# Mutating a minibinder against UreE

The target is the urease accessory protein UreE from Rhodobacterales.

Target sequence: MTGEGPLMLDRILGQVDEEPWAEMLHALDHLGGLETVAIPEAEAGRKRIRLTTDRGRDCAIALPRAQKLTDGAVLYCRDGMAIVARIGGGARLRLVPHSLGDALRLGHWCGNLHWKVVFGEGWMDVILDGPEARYRDRLRDLATLARFDIG

Starting binder sequence: GMTLEEVIRRLKRQYPFFSERALRYLYLRFLEKNGIPEPSEESYRRLVERFRPVFEIVEKLEAEEEAAQ

In silico complex, binder last:
Amino acid sequence: MTGEGPLMLDRILGQVDEEPWAEMLHALDHLGGLETVAIPEAEAGRKRIRLTTDRGRDCAIALPRAQKLTDGAVLYCRDGMAIVARIGGGARLRLVPHSLGDALRLGHWCGNLHWKVVFGEGWMDVILDGPEARYRDRLRDLATLARFDIG
Amino acid sequence: GMTLEEVIRRLKRQYPFFSERALRYLYLRFLEKNGIPEPSEESYRRLVERFRPVFEIVEKLEAEEEAAQ
């Protein structure tokens, strides 16, 4: 740790879901070198964003005007480590099952989708690691398997 | 042919900005995904060409950082 300020992320290097980046980042993830920065959708258009990666690294994003921050943008790739942006990260969708049976089915399928969830009394929150619309689309499919409200 | 260790040493010399562990994992995964049973000069060249966009960007960043000093 340098203590001299945040790691500056001043350009987009590629996209996480495009080859060969997908293969490279899979390798770094396997070795513990992949970090993410979760950016609320409302903040994604800001000129400068100061935030912390999921590993505690202090970063500042300041892209040239020609570049727009997008979900899956690769912002850093050096020294066995990479940083990827996730738009909508940190946001939650609250699911309120209608019955115990609905809760069991909903929990099962959210787990099968590898979604991160937080449980409460009579509800569960899905932690968004990407655009909310993507999650809502999958929840529409799940609505054929369990009854729940999205609060 | 080349041995695995010979390929990895060559990759590390050419791309010192990547850790040896990352290069090894990347190469072994590349062989597996492409059904290549053993290391070779040919598979080395194919890997380098496959990841050229990533390697070139990182090399450019290294050069820009050096020039800024």
């Amino acid at each position: 740790m340098t203590g001299e300020g945040p790691l500056m992320l001043d350009r987009i290097l590629g996209q996480v879901d495009e080859e060969p980046w997908a293969e490279m980042l899979h390798a770094l993830d396997h070795l513990g070198g992949l970090e993410t920065v979760a950016i609320p959708e409302a903040e994604a258009g800001r000129k400068r964003i100061r935030l912390t990666t999921d590993r505690g690294r202090d970063c500042a994003i300041a892209l040239p005007r020609a570049q727009k921050l997008t979900d899956g943008a690769v912002l850093y790739c050096r020294d066995g480590m990479a940083i990827v942006a996730r738009i909508g990260g940190g946001a939650r969708l609250r699911l309120v099952p209608h019955s115990l049976g609905d809760a069991l089915r909903l929990g099962h399928w959210c787990g099968n989708l590898h979604w991160k969830v937080v449980f409460g009394e009579g509800w569960m929150d899905v932690i968004l690691d990407g655009p909310e619309a993507r999650y809502r689309d999958r929840l529409r499919d799940l609505a054929t398997l369990a009854r729940f409200d999205i609060g | 042919g080349m041995t695995l260790e010979e390929v990895i040493r060559r990759l590390k010399r050419q791309y010192p900005f990547f850790s040896e562990r990352a290069l090894r994992y990347l190469y072994l995964r590349f062989l597996e995904k492409n059904g290549i049973p053993e290391p070779s000069e040919e598979s080395y060249r194919r890997l380098v060409e496959r990841f050229r966009p990533v390697f070139e960007i990182v090399e450019k960043l290294e050069a820009e950082e050096e020039a800024a000093q």

All structures and mutation effects described here are computed predictions, not measurements.

## 1. Variant E62D

Problem: Is binding impaired by the mutation E62D in the starting binder?

Solution: No, predicted binding is preserved. On binder helix 3, the shorter aspartate stops packing against target R78 but keeps the salt bridge, so that packing seems dispensable. The starting sequence remains the working design.

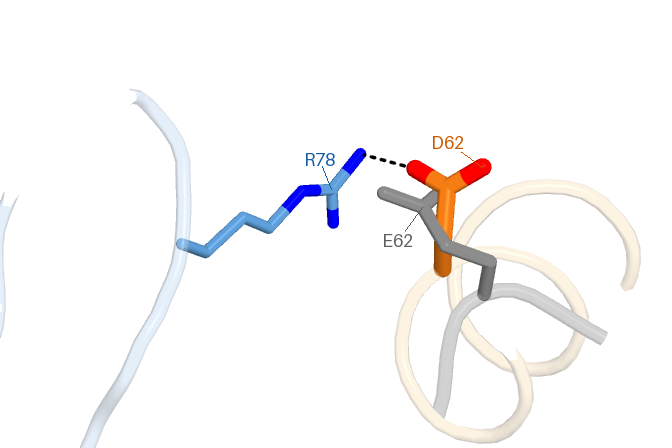
E62D beside target R78, with the old side chain in gray, the new one in orange and the target in blue. Dashes in these pictures mark polar contacts in a single prediction; only those that persist from model to model count as bonds in the text.

## 2. Variant F17I, R29Q

Problem: Would F17I and R29Q make the binder bind any differently?

Solution: Yes, more weakly in the prediction. In the working design, loop residue F17 makes a backbone hydrogen bond with target D79, and R29 on helix 2 hydrogen-bonds to target H26. The variant cannot be placed reliably and is dropped, with neither mutation singled out.

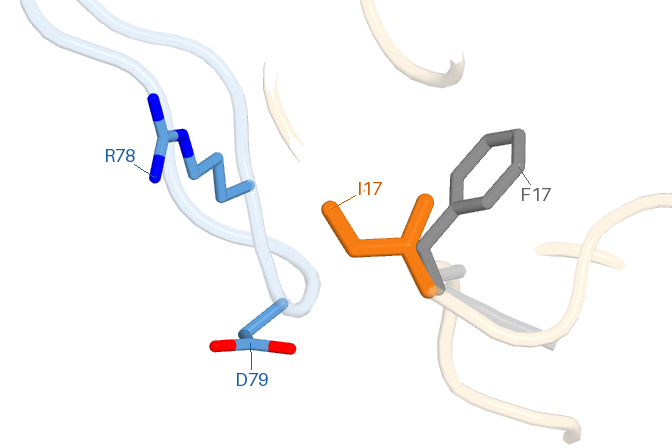
F17I near target R78 and D79.

## 3. Variant F18M, E64V

Problem: Does the binder bind better with F18M and E64V?

Solution: No, predicted binding is about the same, so neither is kept. Loop residue 18 still touches target M24 but leaves C77, while valine on helix 3 forfeits the salt bridge to target R11. Neither lost contact appears essential.

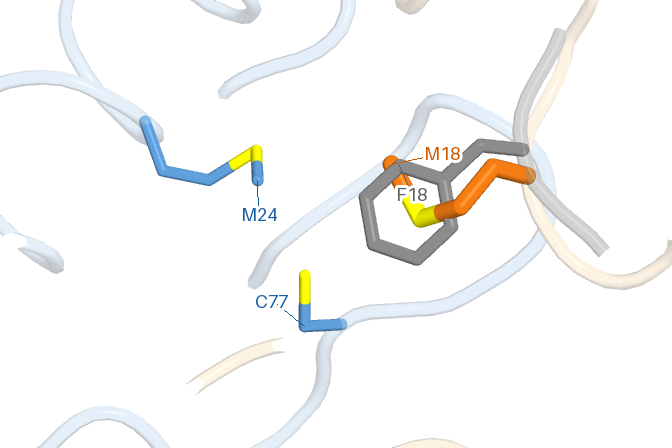
F18M near target M24 and C77.

## 4. Variant R29Q, R50K, F51W

Problem: Is binding impaired by R29Q, R50K and F51W?

Solution: Yes, modelled binding is impaired, and the variant is dropped. Beforehand, R29 bonds to target H26, R50 pairs with target E19 and E23, and F51 covers target P20, E23 and M24. Tryptophan might crowd that patch, but an uncertain structure and simultaneous mutations leave the cause open.

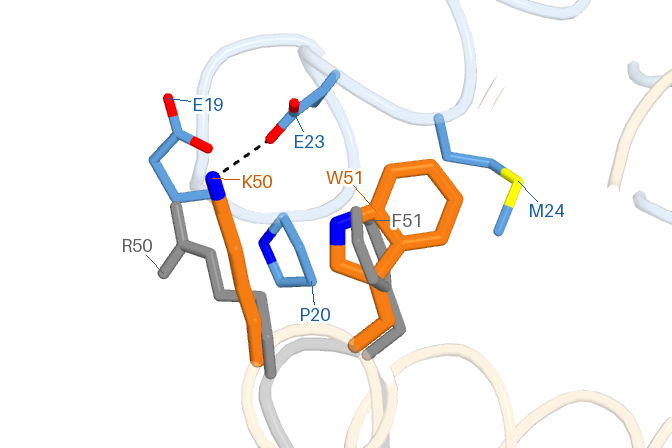
F51W and R50K near target E19, P20, E23 and M24.

## 5. Variant F18Y, E62D

Problem: Would F18Y with E62D change how the binder binds?

Solution: Yes, it is predicted to bind more weakly, with no dependable placement, and the pair is discarded. E62D alone is neutral, which implicates F18Y. Binder F18 rests on target M24 and C77, a nonpolar patch that may accept methionine but not tyrosine's hydroxyl.

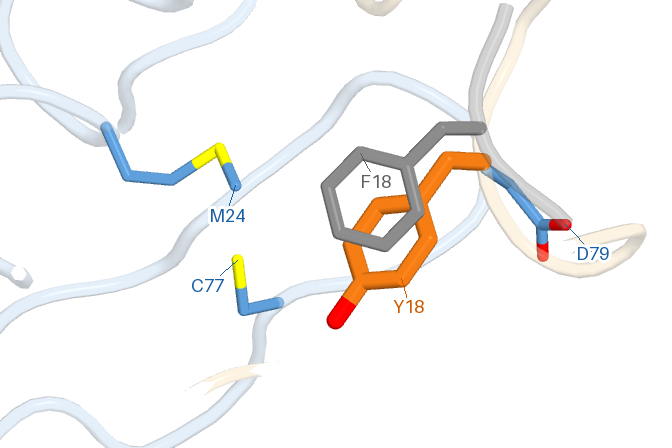
F18Y near target M24, C77 and D79.

## 6. Variant V54L

Problem: Does the binder bind better with V54L?

Solution: No, predicted binding is worse, so valine stays. V54 on helix 3 nestles against target P20, W21 and M24. The leucine variant has no clear binding mode, suggesting too little room for a longer side chain.

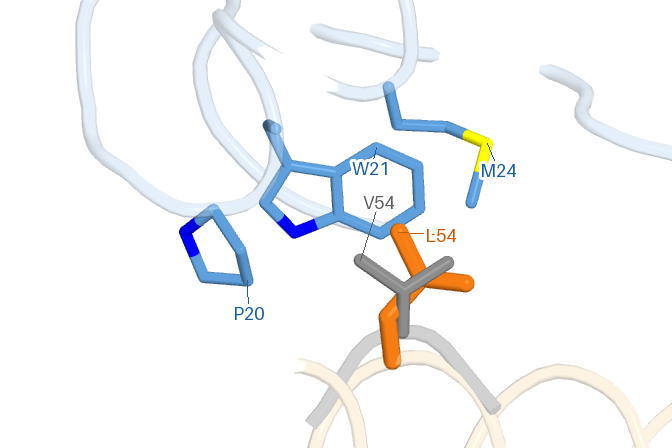
V54L laid onto the working design's pose, near target P20, W21 and M24.

## 7. Variant A22V

Problem: Is binding impaired by A22V?

Solution: Not at all; predicted binding is greatly enhanced. Alanine on helix 2 hardly reaches target L28 and L31, whereas valine packs against both, probably filling a hydrophobic gap. A22V enters the working design.

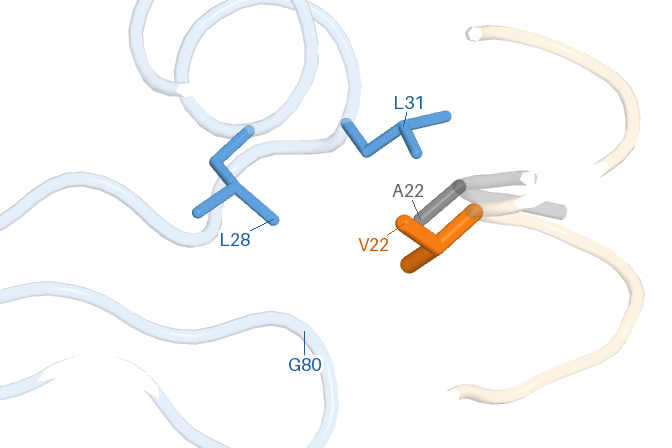
A22V near target L28, L31 and G80.

## 8. Variant E66D

Problem: Would E66D bind any differently from the new working design?

Solution: Yes, more weakly by prediction, and it is set aside. Neither side chain at this helix 3 position holds a lasting contact with the target, so the contacts do not explain the decline.

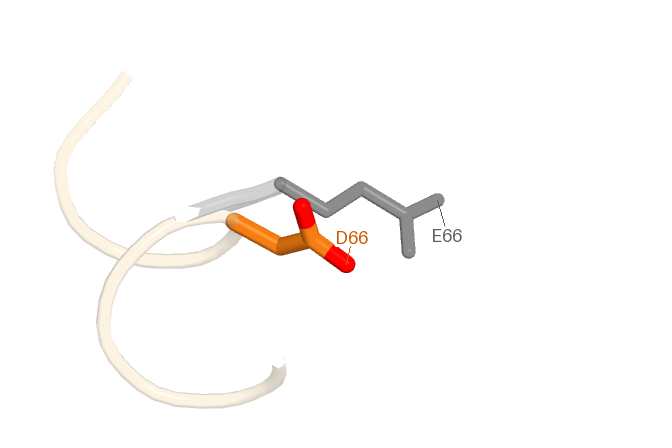
E66D, with no target residue near enough to draw.

## 9. Variant V22H

Problem: Does the binder bind better with V22H?

Solution: No, computed binding is far worse. Histidine still meets target L28 and L31, and extra packing appears elsewhere, but its polar ring probably suits these leucines poorly. Valine stays.

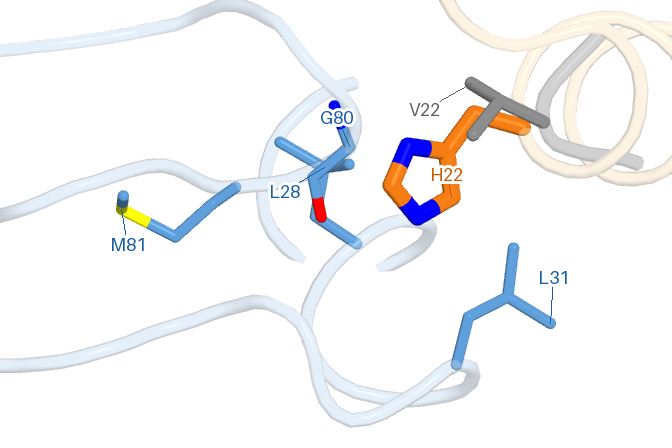
V22H near target L28, L31, G80 and M81.

## 10. Variant S19N, F51M, E62A

Problem: Is binding impaired by S19N, F51M and E62A?

Solution: Not at all; it is predicted to be enhanced. Loop residue 19 now grazes target G80. Flexible M51 keeps target P20 and M24 but leaves charged E23, and A62 trades a salt bridge with target R78 for packing. All three are carried forward, their individual contributions unknown.

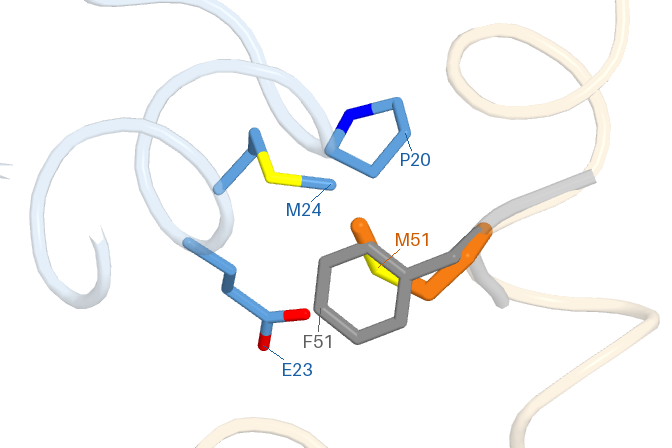
F51M near target P20, E23 and M24.

## 11. Variant R50P, E64K

Problem: Would R50P and E64K make any difference to binding?

Solution: Yes, modelled binding weakens, and both are dropped. Position 50 loses its salt bridges to target E19 and E23, and position 64 its bridge to target R11. Proline may also strain helix 3, while lysine could repel that arginine.

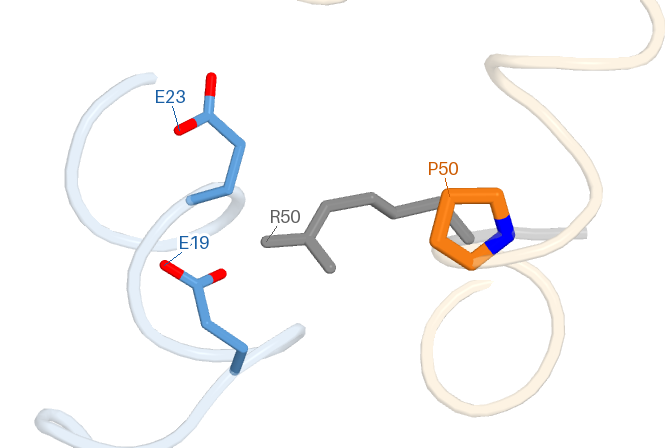
R50P near target E19 and E23.

## 12. Variant N19K, R50K, M51V

Problem: Does the binder bind better with N19K, R50K and M51V?

Solution: No, it is predicted to bind far worse, and none is kept. K19 gains packing on target D79 and G80, but K50 and V51 only brush target P20. Losing the salt bridges to target E19 and E23 along with packing on M24 plausibly outweighs that gain.

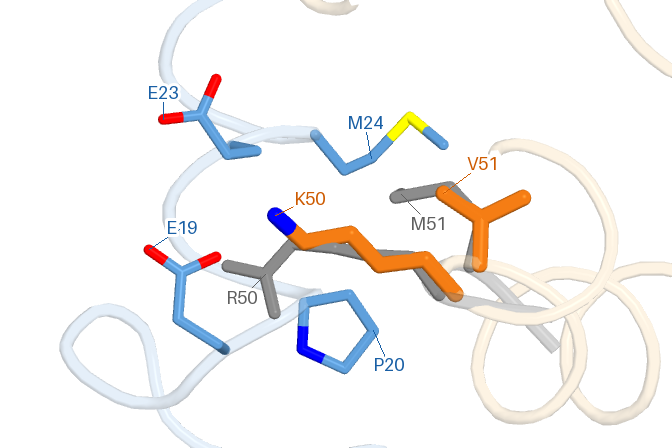
R50K and M51V near target E19, P20, E23 and M24.

## 13. Variant Y25Q, L26W

Problem: Is binding impaired by Y25Q and L26W?

Solution: Yes, predicted binding is severely impaired. On helix 2, Y25 lies across target H26, A27 and H30, and L26 against target M24 and A27. Glutamine removes a broad ring and tryptophan may not fit, though the variant's placement is too uncertain to tell. Both are discarded.

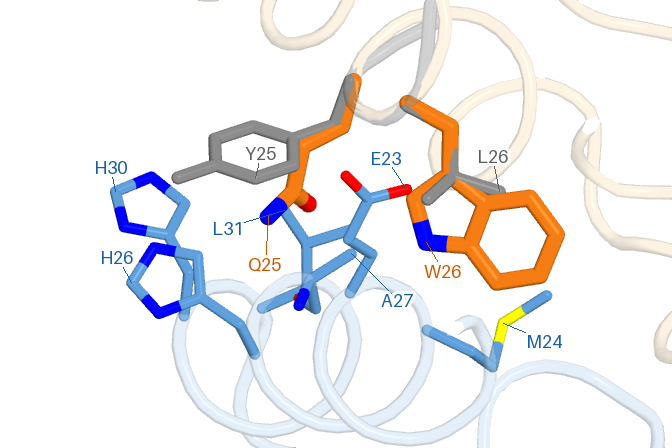
L26W and Y25Q laid onto the working design's pose, near target E23, M24, H26, A27, H30 and L31.

## 14. Variant I57V, E66D

Problem: Would I57V and E66D leave the binder binding any differently?

Solution: Yes, more strongly in the model, and both join the working design. Position 57 still touches target L13 and W21, and aspartate keeps the salt bridge that E66 by now makes with target R78. Binder N19 gains a backbone hydrogen bond with target D79, hinting at a subtle resettling. E66D alone hurts an earlier design, but the background differs, so credit cannot be divided.

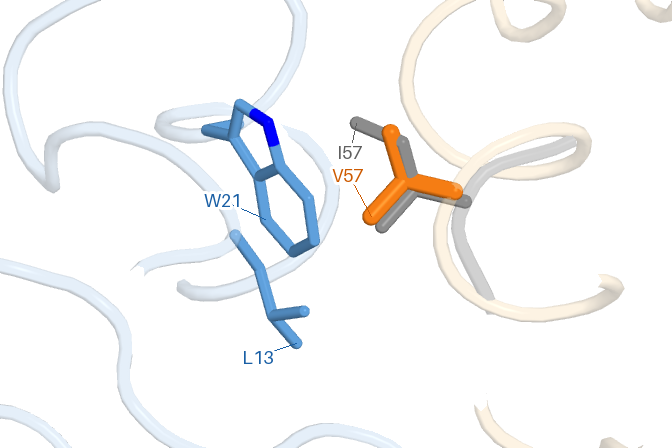
I57V near target L13 and W21.

## 15. Variant A62L

Problem: Does the binder bind better with A62L?

Solution: No, predicted binding is far worse. Leucine also packs against target R78, but binder N19 loses target D79 and binder L61 loses target Y76. The added bulk may pry these neighboring contacts apart, and alanine stays.

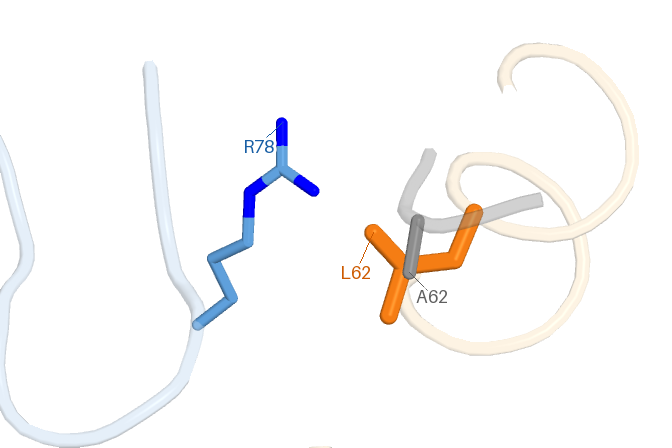
A62L beside target R78.

## 16. Variant L26V

Problem: Is binding impaired by L26V?

Solution: No, it is expected to be preserved. The shorter valine gives up target A27 but retains M24, apparently enough hydrophobic contact here. The working design keeps leucine.

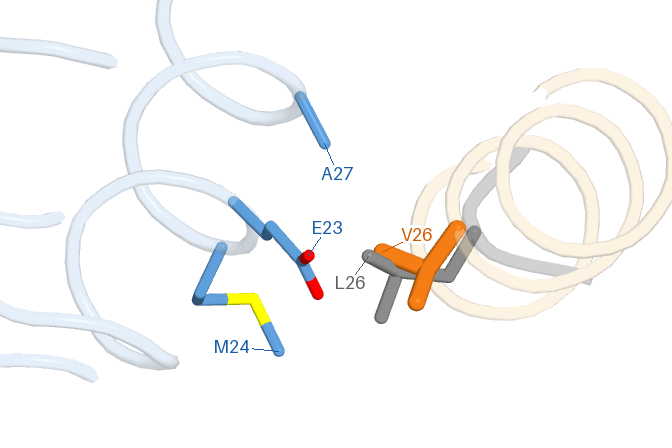
L26V near target E23, M24 and A27.

## 17. Variant A62W

Problem: Would A62W bind any differently from the working design?

Solution: Yes, it is predicted to bind more weakly and is dropped. Tryptophan maintains contact with target R78, but binder N19 no longer packs against target D79. Bulk again seems unwelcome, although size alone cannot explain why leucine fares worse.

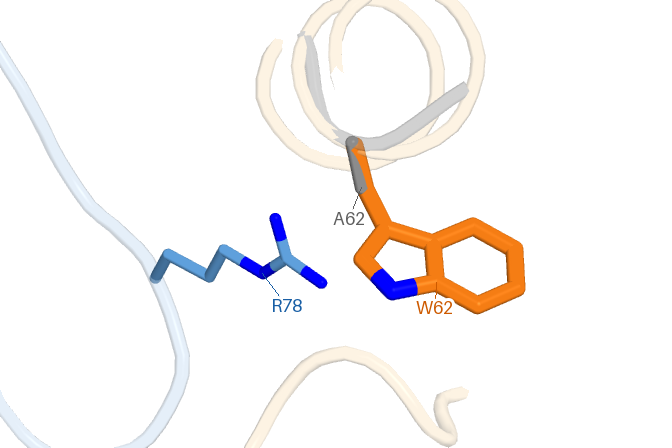
A62W beside target R78.

## 18. Variant F17A, F18M, E65L

Problem: Does the binder bind better with F17A, F18M and E65L?

Solution: No, computed binding is about the same, and none is adopted. The binder loop lets go of target C77, R78 and D79 while holding M24. On helix 3, L65 packs against target Y76 and R78 in place of glutamate's polar bonds. Gains and losses may cancel.

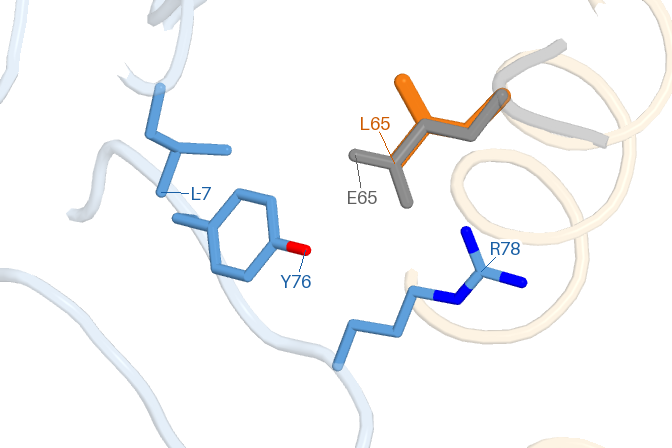
E65L near target L7, Y76 and R78.

## 19. Variant F17M, L47F, V57T

Problem: Is binding impaired by F17M, L47F and V57T?

Solution: No, predicted binding is preserved, and the working design stands. M17 keeps the backbone bond to target D79, and position 47 on helix 3 still makes no lasting target contact. Threonine, shaped much like valine, continues to touch target L13 and W21.

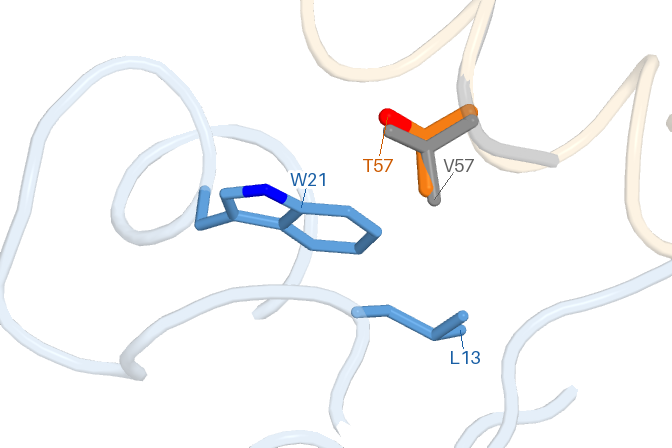
V57T near target L13 and W21.

## What the target wants

The best design carries S19N, A22V, F51M, I57V, E62A and E66D. It has a confidently modelled interface and is predicted to bind far better than the start.

Final sequence: GMTLEEVIRRLKRQYPFFNERVLRYLYLRFLEKNGIPEPSEESYRRLVERMRPVFEVVEKLAAEEDAAQ

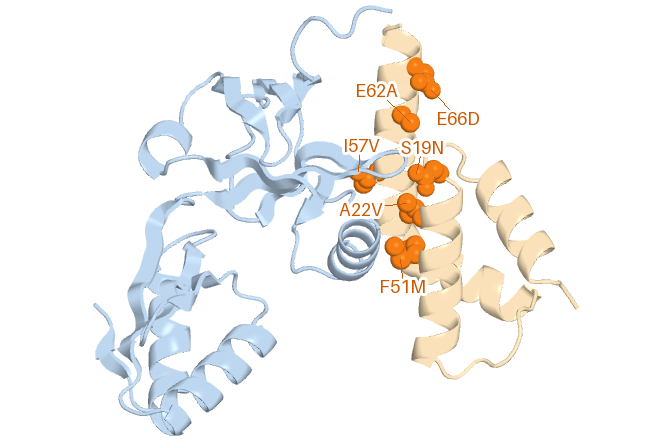
The final complex, with the target pale blue, the binder pale orange and side chains that differ from the start as orange spheres.

The predictions favor closely fitted hydrophobic side chains along the target's P20 to L31 stretch. The clearest gain is valine at binder position 22, against target L28 and L31. Binder M51 and V54 cover target P20 and M24, Y25 lies over target A27 and H30, and V57 meets target L13 and W21. Binder position 26 accepts leucine or valine, and position 18 appears to accept phenylalanine or methionine.

Around this core, the favored design pairs binder R50 with target E19 and E23, bonds its loop backbone to target D79, and surrounds target R78 with small A62 and acidic E65 and D66.

The predictions disfavor histidine at binder position 22, leucine at 54, leucine or tryptophan at 62, and probably tyrosine at 18. Replacing R29 or R50, or pairing Y25Q with L26W, also looks risky, though that evidence comes only from combined mutations.